# A helical minibinder against the toxin RelE

## The starting design and its footprint

We began with a 93-residue, three-helix minibinder set against the bacterial addiction module toxin RelE. Every structure and binding effect here was computed, and none was measured.

Target: MVEKRLLWSGTSKADLKAFPADARRVAGYQLWLVQLGRNPDDWKPLPTVGIGVKEIRIHTGREHRVIYIASFGEGIYVLHAFEKKTRKTSKPDLELAGSRLREVIRRHRAREAERR

Starting design: MSDFEEDVEVIRRAFEKLEKVVEEFEKGKEEFSREELRRLYEEYVRYLGIAAGELYLFMPDEPESPEDRKLLRELRKKYEEFKKKWEEYLEEF

In silico complex, binder last:
Amino acid sequence: MVEKRLLWSGTSKADLKAFPADARRVAGYQLWLVQLGRNPDDWKPLPTVGIGVKEIRIHTGREHRVIYIASFGEGIYVLHAFEKKTRKTSKPDLELAGSRLREVIRRHRAREAERR
Amino acid sequence: MSDFEEDVEVIRRAFEKLEKVVEEFEKGKEEFSREELRRLYEEYVRYLGIAAGELYLFMPDEPESPEDRKLLRELRKKYEEFKKKWEEYLEEF
């Protein structure tokens, strides 16, 4: 078995490491499942951010989210990690994930053009 | 307890669970149904993933203490041994 590589956009790794210890450990396990080609235990698609974008939902007494995309051959991009402080997903969090995805796509296209 | 010491304890408990699963699998694999083998496999995946998260996402790669650096290397080596054994079990499915 070969785990897919985790690739971190912006501050996403630092943000995930700053989760409370229980949420951090759940996030790590769920991302490991994704590295094996499985879905997390509790997730939803985020098509408003982009096709193939998914949100890991983490419940430890507080609510945390990890937004990722696994559609690229080089690995899994972790786009954003944050605490959900209200019932509604924060528009800034979705916009940040979208901005990071656009940069991932731009860099991926540049690498594809160089190989051709 | 420091974050490092807490992470080490989580890893050690996960390794204890992995050892128990290996023992159970080896004792009964000729007699287990495919469903029973799948349950043991999923339990193995759970504890392997807990250890992987602590070892590779959250613990520092270079702890300052020589003792902690040696311990981290030993824990990662043991993890890789469990991962290799898990890959062998995958062939049973």

The binder's second helix did most of the packing. Its Val45, Leu48 and Ala52 gathered around the target's Trp32, while its Leu57 met the target's Leu6 and its Phe58 lay against the target's Leu16, Arg24 and Gly28. Acidic binder residues paired with the target's Arg24, Arg25 and Arg38, and the third helix covered the target's Met1 and Glu3.

Each new design was compared with the best so far, which we will call the parent. Mutations always refer to the binder.

## Around the target's Trp32 and N terminus

The first design, E42K/G49T/E87F, was a far poorer predicted binder, with no reliable placement on the target. In the parent, Glu42 paired with the target's Arg38, Gly49 grazed its Tyr29 and Trp32, and Glu87 held its Met1. Charge reversal, crowding at the glycine or a lost polar contact could each have been responsible.

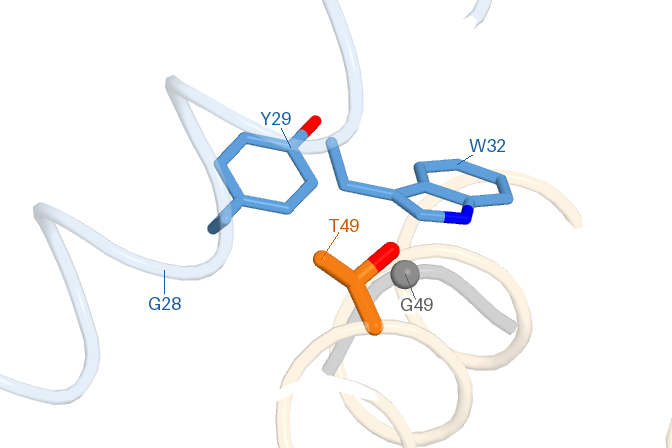
G49T beside the target's Gly28, Tyr29 and Trp32, with the old residue in gray, the new in orange and the target's in blue. Dashes in these pictures mark polar contacts in a single prediction; the text follows the consensus of the predictions, so the two can differ.

With G49E/L57F/K83L, computed binding went down steeply, and again no clear binding mode emerged. The mutations put a charge in place of Gly49, enlarged the residue against the target's Leu6 and removed the lysine paired with its Glu3. Their effects could not be separated, though both designs so far had replaced Gly49.

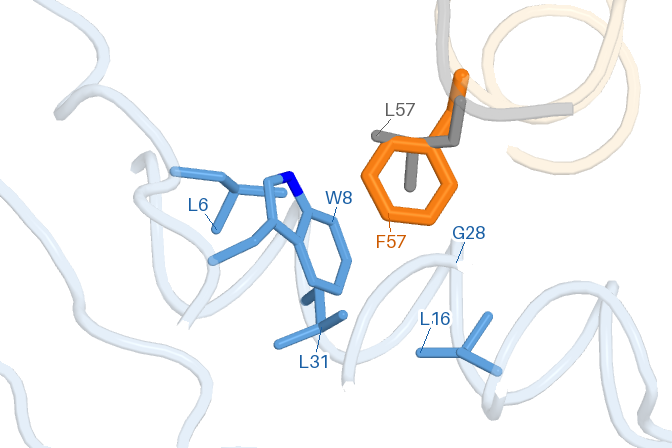
L57F among the target's Leu6, Trp8, Leu16, Gly28 and Leu31.

E87N was predicted to stabilize the complex and became the parent. Like the glutamate, this helix 3 asparagine lay against the target's Met1 and hydrogen-bonded to its backbone. The unchanged contacts did not explain the gain, although a shorter, neutral side chain may have suited the spot.

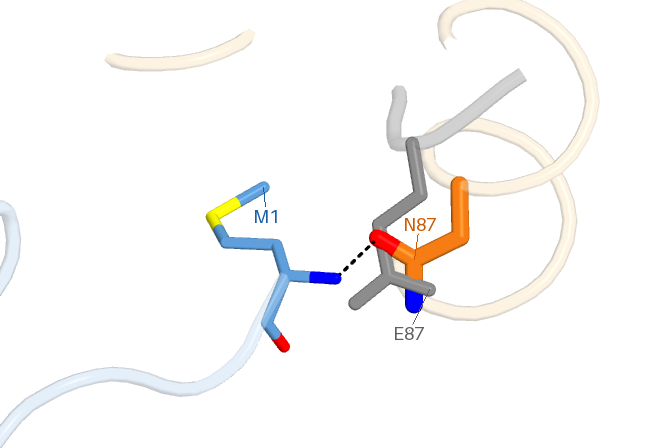
E87N next to the target's Met1.

Next, V45L/R46H was computed to be unfavorable. Val45 had made a backbone hydrogen bond to the target's Trp32, whereas leucine packed against both Trp32 and Met1. Histidine kept the arginine's contact with the target's Tyr29. Elsewhere, the binder's Leu48 and Tyr79 reached the target's Met1 and Glu3, respectively, so added contacts did not guarantee a gain.

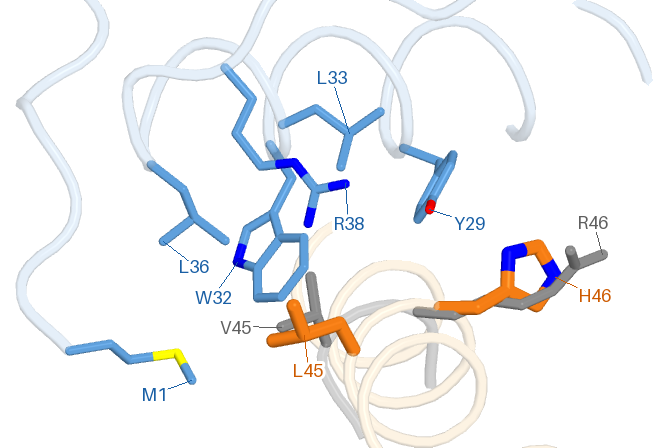
V45L/R46H near the target's Met1, Tyr29, Trp32 and Leu36.

R46H alone was also predicted to be harmful. Arginine had rested against the target's Tyr29, but the shorter histidine only brushed it, and a new contact between the binder's Leu48 and the target's Met1 apparently did not compensate. This mutation might therefore have accounted for the preceding loss.

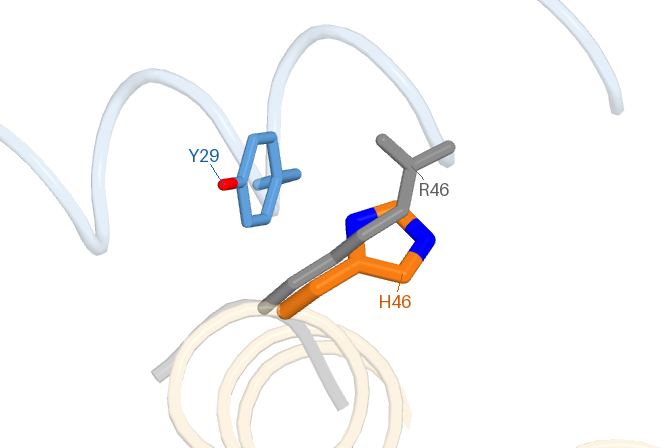
R46H beside the target's Tyr29.

V45R made a poorer predicted binder. The arginine lay along the target's Trp32, where valine had made its backbone hydrogen bond, but brought a positive charge close to the target's Arg38. The salt bridge from the binder's Glu42 to that residue also disappeared, suggesting that repulsion had disturbed this edge.

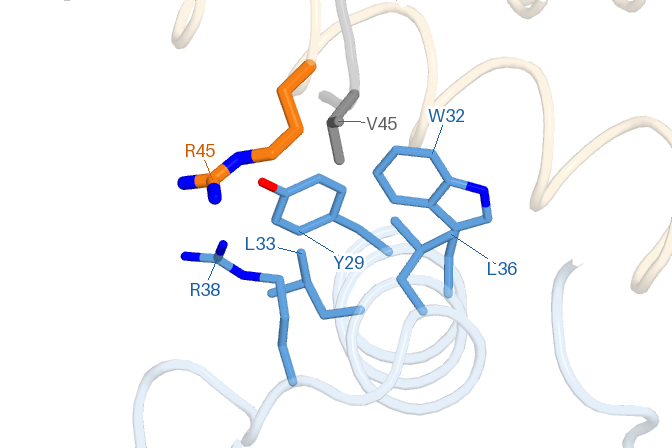
V45R near the target's Trp32, Leu36 and Arg38.

G49Y was predicted to destabilize the complex severely. Gly49 had sat just within reach of the target's Trp32, and with tyrosine there the binder found no convincing position. This time the glycine mutation stood alone. Glycine, having no side chain, probably let helix 2 approach the tryptophan closely.

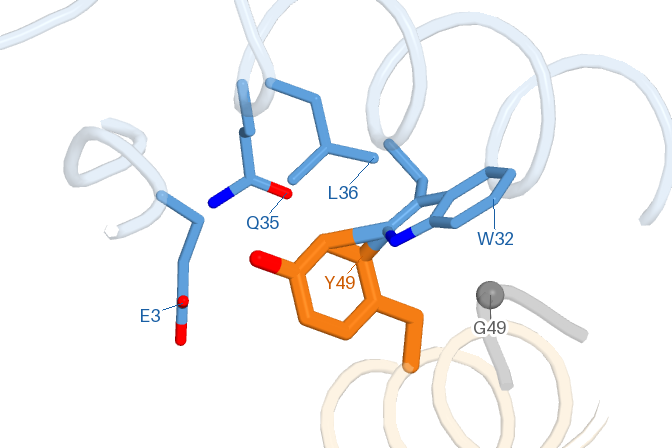
G49Y with the target's Trp32, Gln35 and Leu36.

## Along the target's Arg25 and Tyr29

For G49V/E54M/N87K, computed binding fell sharply and the docking became uncertain. Methionine could not preserve Glu54's salt bridge to the target's Arg25, and lysine replaced the asparagine holding the target's Met1. Either might have mattered, but threonine, glutamate, tyrosine and now valine at position 49 had all accompanied the same collapse, consistent with a lack of room.

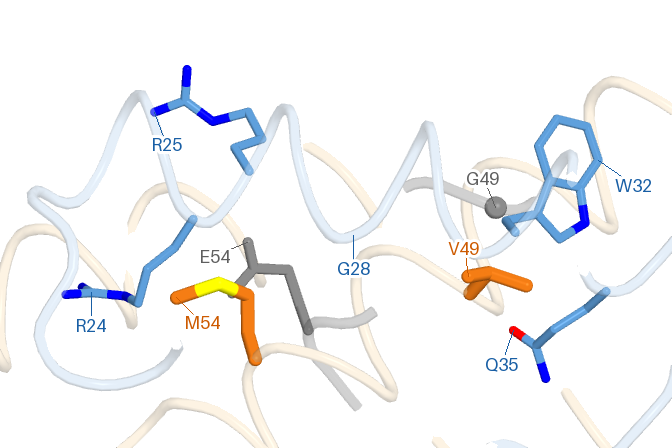
G49V/E54M with the target's Arg24, Arg25, Gly28 and Trp32.

V10I/R46H/F58A was a much better predicted binder, and all three mutations were carried forward. Ile10, in helix 1, kept valine's contact with the target's Arg25. His46 now both packed against and hydrogen-bonded to the target's Tyr29. Ala58 gave up the phenylalanine's contacts with the target's Leu16 and Gly28, instead nestling against its Arg24 and Arg25 with a backbone hydrogen bond to Arg24.

New contacts also joined the binder's Leu48 to the target's Met1, Ile50 to Tyr29, and the Leu57 backbone to Lys17. Removing the bulky ring may have let the helix settle closer, though no mutation could be credited individually. Notice that histidine, unfavorable alone, behaved differently in this company.

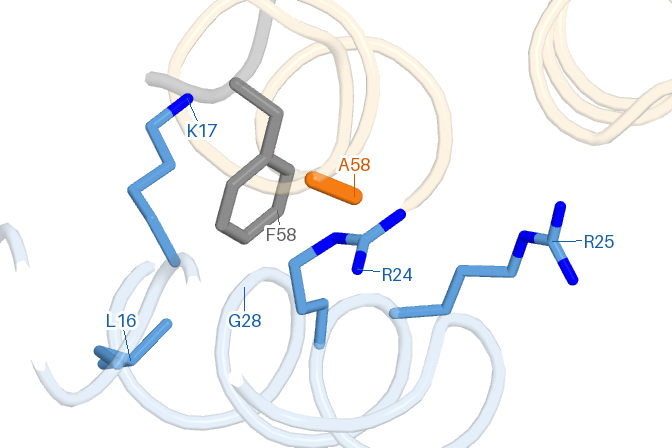
F58A beside the target's Leu16, Lys17, Arg24, Arg25 and Gly28.

## The two ends of helix 2

L57S/P60H/K83E was computed to be strongly unfavorable and yielded no trustworthy complex. Leu57 had been tucked against the target's Trp8, Leu16 and Gly28, a largely nonpolar site that serine would fill poorly. The loop residue Pro60 had only skimmed the target's Lys17, while Lys83's salt bridge to the target's Glu3 stood to become a repulsion. The loss could not be assigned to any one mutation.

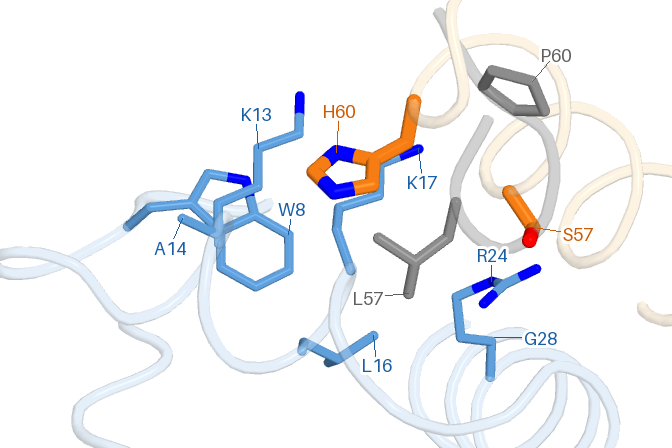
L57S/P60H laid onto the parent's pose, near the target's Trp8, Lys13, Leu16 and Lys17.

L48I was predicted to be very harmful. Leucine had spanned the target's Met1 and Trp32, but isoleucine reached only Trp32, and the binder's His46 lost its packing against the target's Tyr29. The two side chains are isomers, so shape was the likely cause: isoleucine branches nearer the backbone and may have shifted the helix.

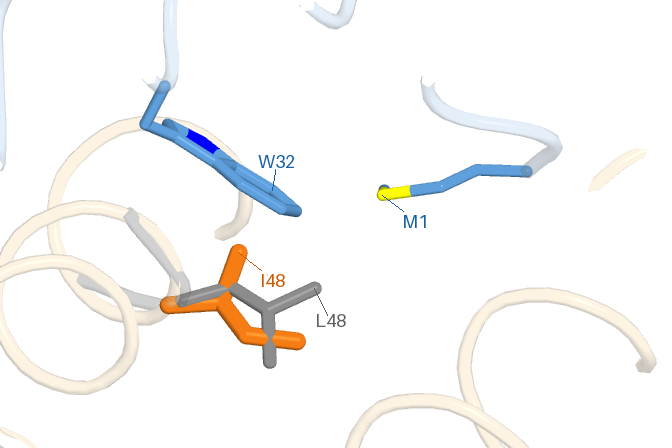
L48I with the target's Met1 and Trp32.

R38L left computed binding essentially unchanged and was not kept. This was the binder's own Arg38, in helix 2, and neither it nor the leucine made a lasting contact with the target.

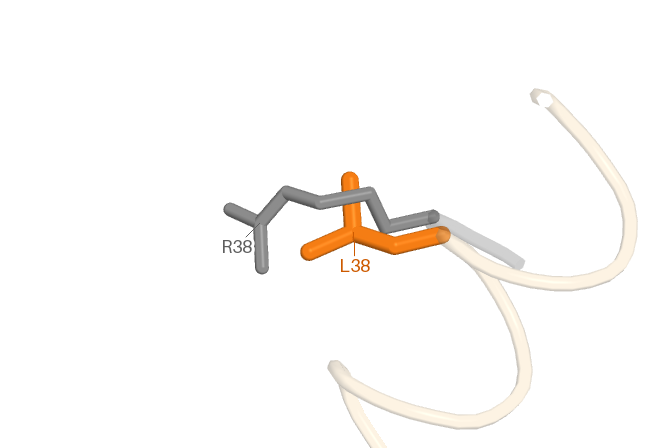
R38L, with no target residue close enough to be drawn.

With V45L/L57V, computed binding went up, and this design became the parent. Val45 had been only loosely engaged, whereas leucine packed against the target's Met1, Trp32 and Leu36. Val57 let go of the target's Trp8 but retained Leu16, Gly28 and the backbone hydrogen bond to Lys17. The binder's Asp3 also gained a salt bridge to the target's Arg24, and its Tyr79 a hydrogen bond to the target's Glu3.

Fuller nonpolar packing at position 45 was a plausible contributor. However, V45L had earlier appeared in an unfavorable design, so any benefit may have depended on the surrounding mutations.

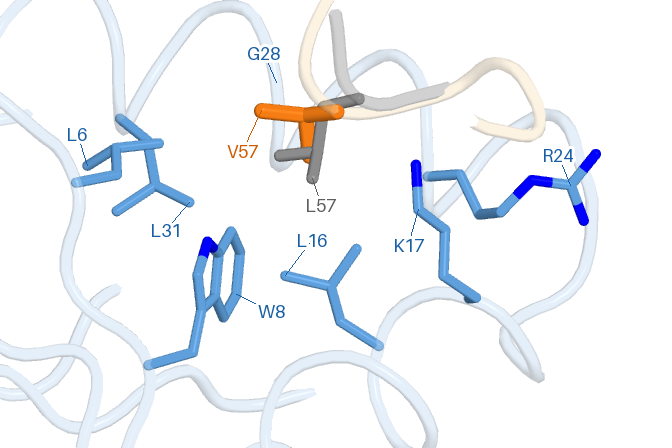
L57V among the target's Trp8, Leu16, Lys17 and Gly28.

## The flanking helices

L71I was predicted to be harmless but offered no gain, so the parent stayed. Neither residue at this helix 3 position had a persistent target contact. The hydrogen bond from the binder's Tyr79 to the target's Glu3 vanished at little apparent cost.

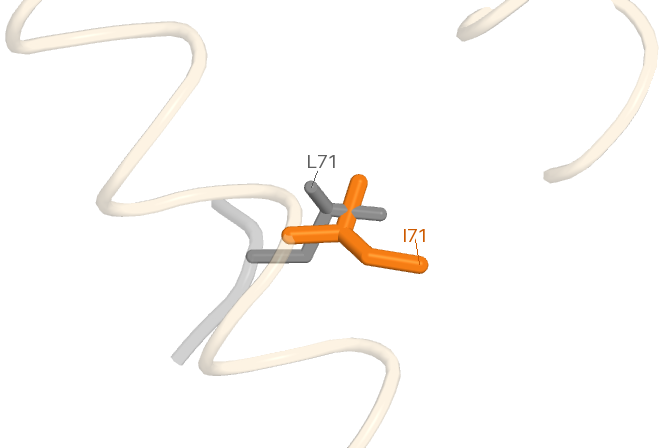
L71I, with no target residue near enough to show.

D7N/R13K/W86F made no appreciable difference to computed binding and was set aside. Asn7 exchanged a salt bridge to the target's Arg25 for a glancing contact, position 13 stayed clear of the target, and Phe86 covered the target's Met1 as tryptophan had. The binder's Asp3 and Ala58 also lost contacts with the target's Arg25, as did its Lys83 packing with the target's Glu3. The contacts did not reveal why these losses were tolerated.

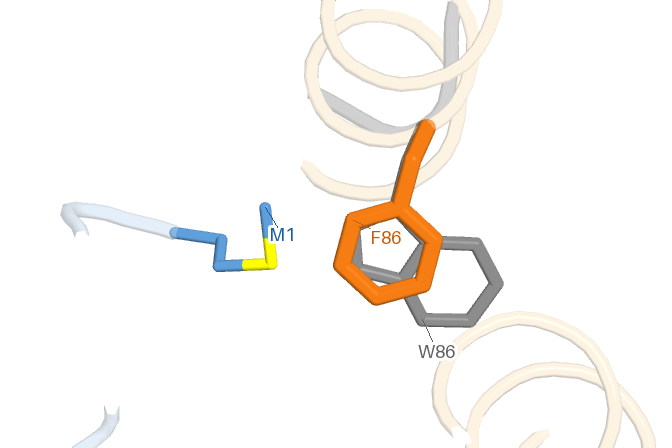
W86F against the target's Met1.

D7N/R39K was computed to be unfavorable. Asn7 again gave up the salt bridge to the target's Arg25, while position 39 had no steady partner before or after. The binder also lost Asp3's backbone hydrogen bond to the target's Arg25, Glu42's salt bridge to its Arg38 and His46's packing against its Tyr29. Since D7N had just been tolerated, these wider changes may have mattered more than the missing charge.

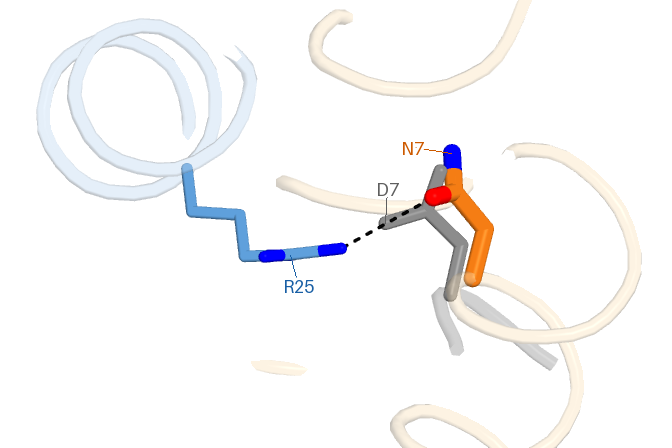
D7N beside the target's Arg25.

## The resulting interface

The best design overall carried V10I/V45L/R46H/L57V/F58A/E87N. It was a far better predicted binder than the starting design, with a confidently modelled interface.

Final design: MSDFEEDVEIIRRAFEKLEKVVEEFEKGKEEFSREELRRLYEEYLHYLGIAAGELYVAMPDEPESPEDRKLLRELRKKYEEFKKKWNEYLEEF

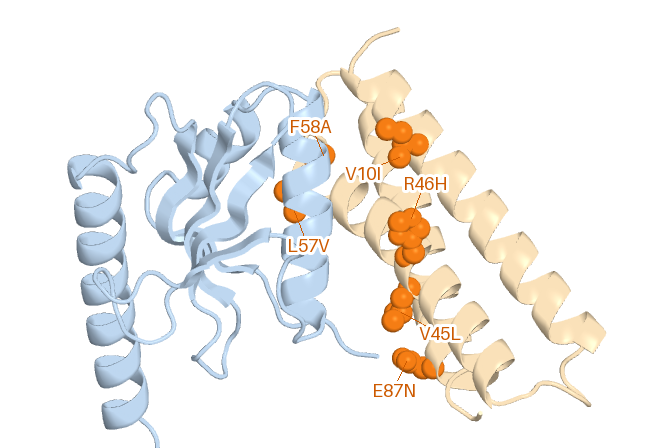
The whole final complex, with the target in pale blue, the binder in pale orange and side chains that differ from the start as orange spheres.

So what did this target want? The predictions favored a closely seated helix 2, with leucines at binder positions 45 and 48 covering the target's Met1 and Trp32, and glycine at 49. They favored a compact hydrophobic residue at 57 against the target's Leu16 and Gly28, alanine at 58 against its Arg24 and Arg25, and isoleucine at 10 against its Arg25. Histidine at 46 suited the target's Tyr29 only in combination, and the choices at 10, 45, 57 and 58 were likewise supported only in groups.

Around that core, the favored design matched the target's charges: Asp3 with its Arg24; Glu6, Asp7 and Glu54 with its Arg25; Glu42 with its Arg38; Asp61 with its Lys13 and Lys17; and Lys83 with its Glu3. The target's Met1 was best served by asparagine at binder position 87, alongside an aromatic residue at 86. Above all, the predictions argued against adding bulk at 49, swapping leucine for isoleucine at 48, or placing a positive charge at 45 beside the target's Arg38.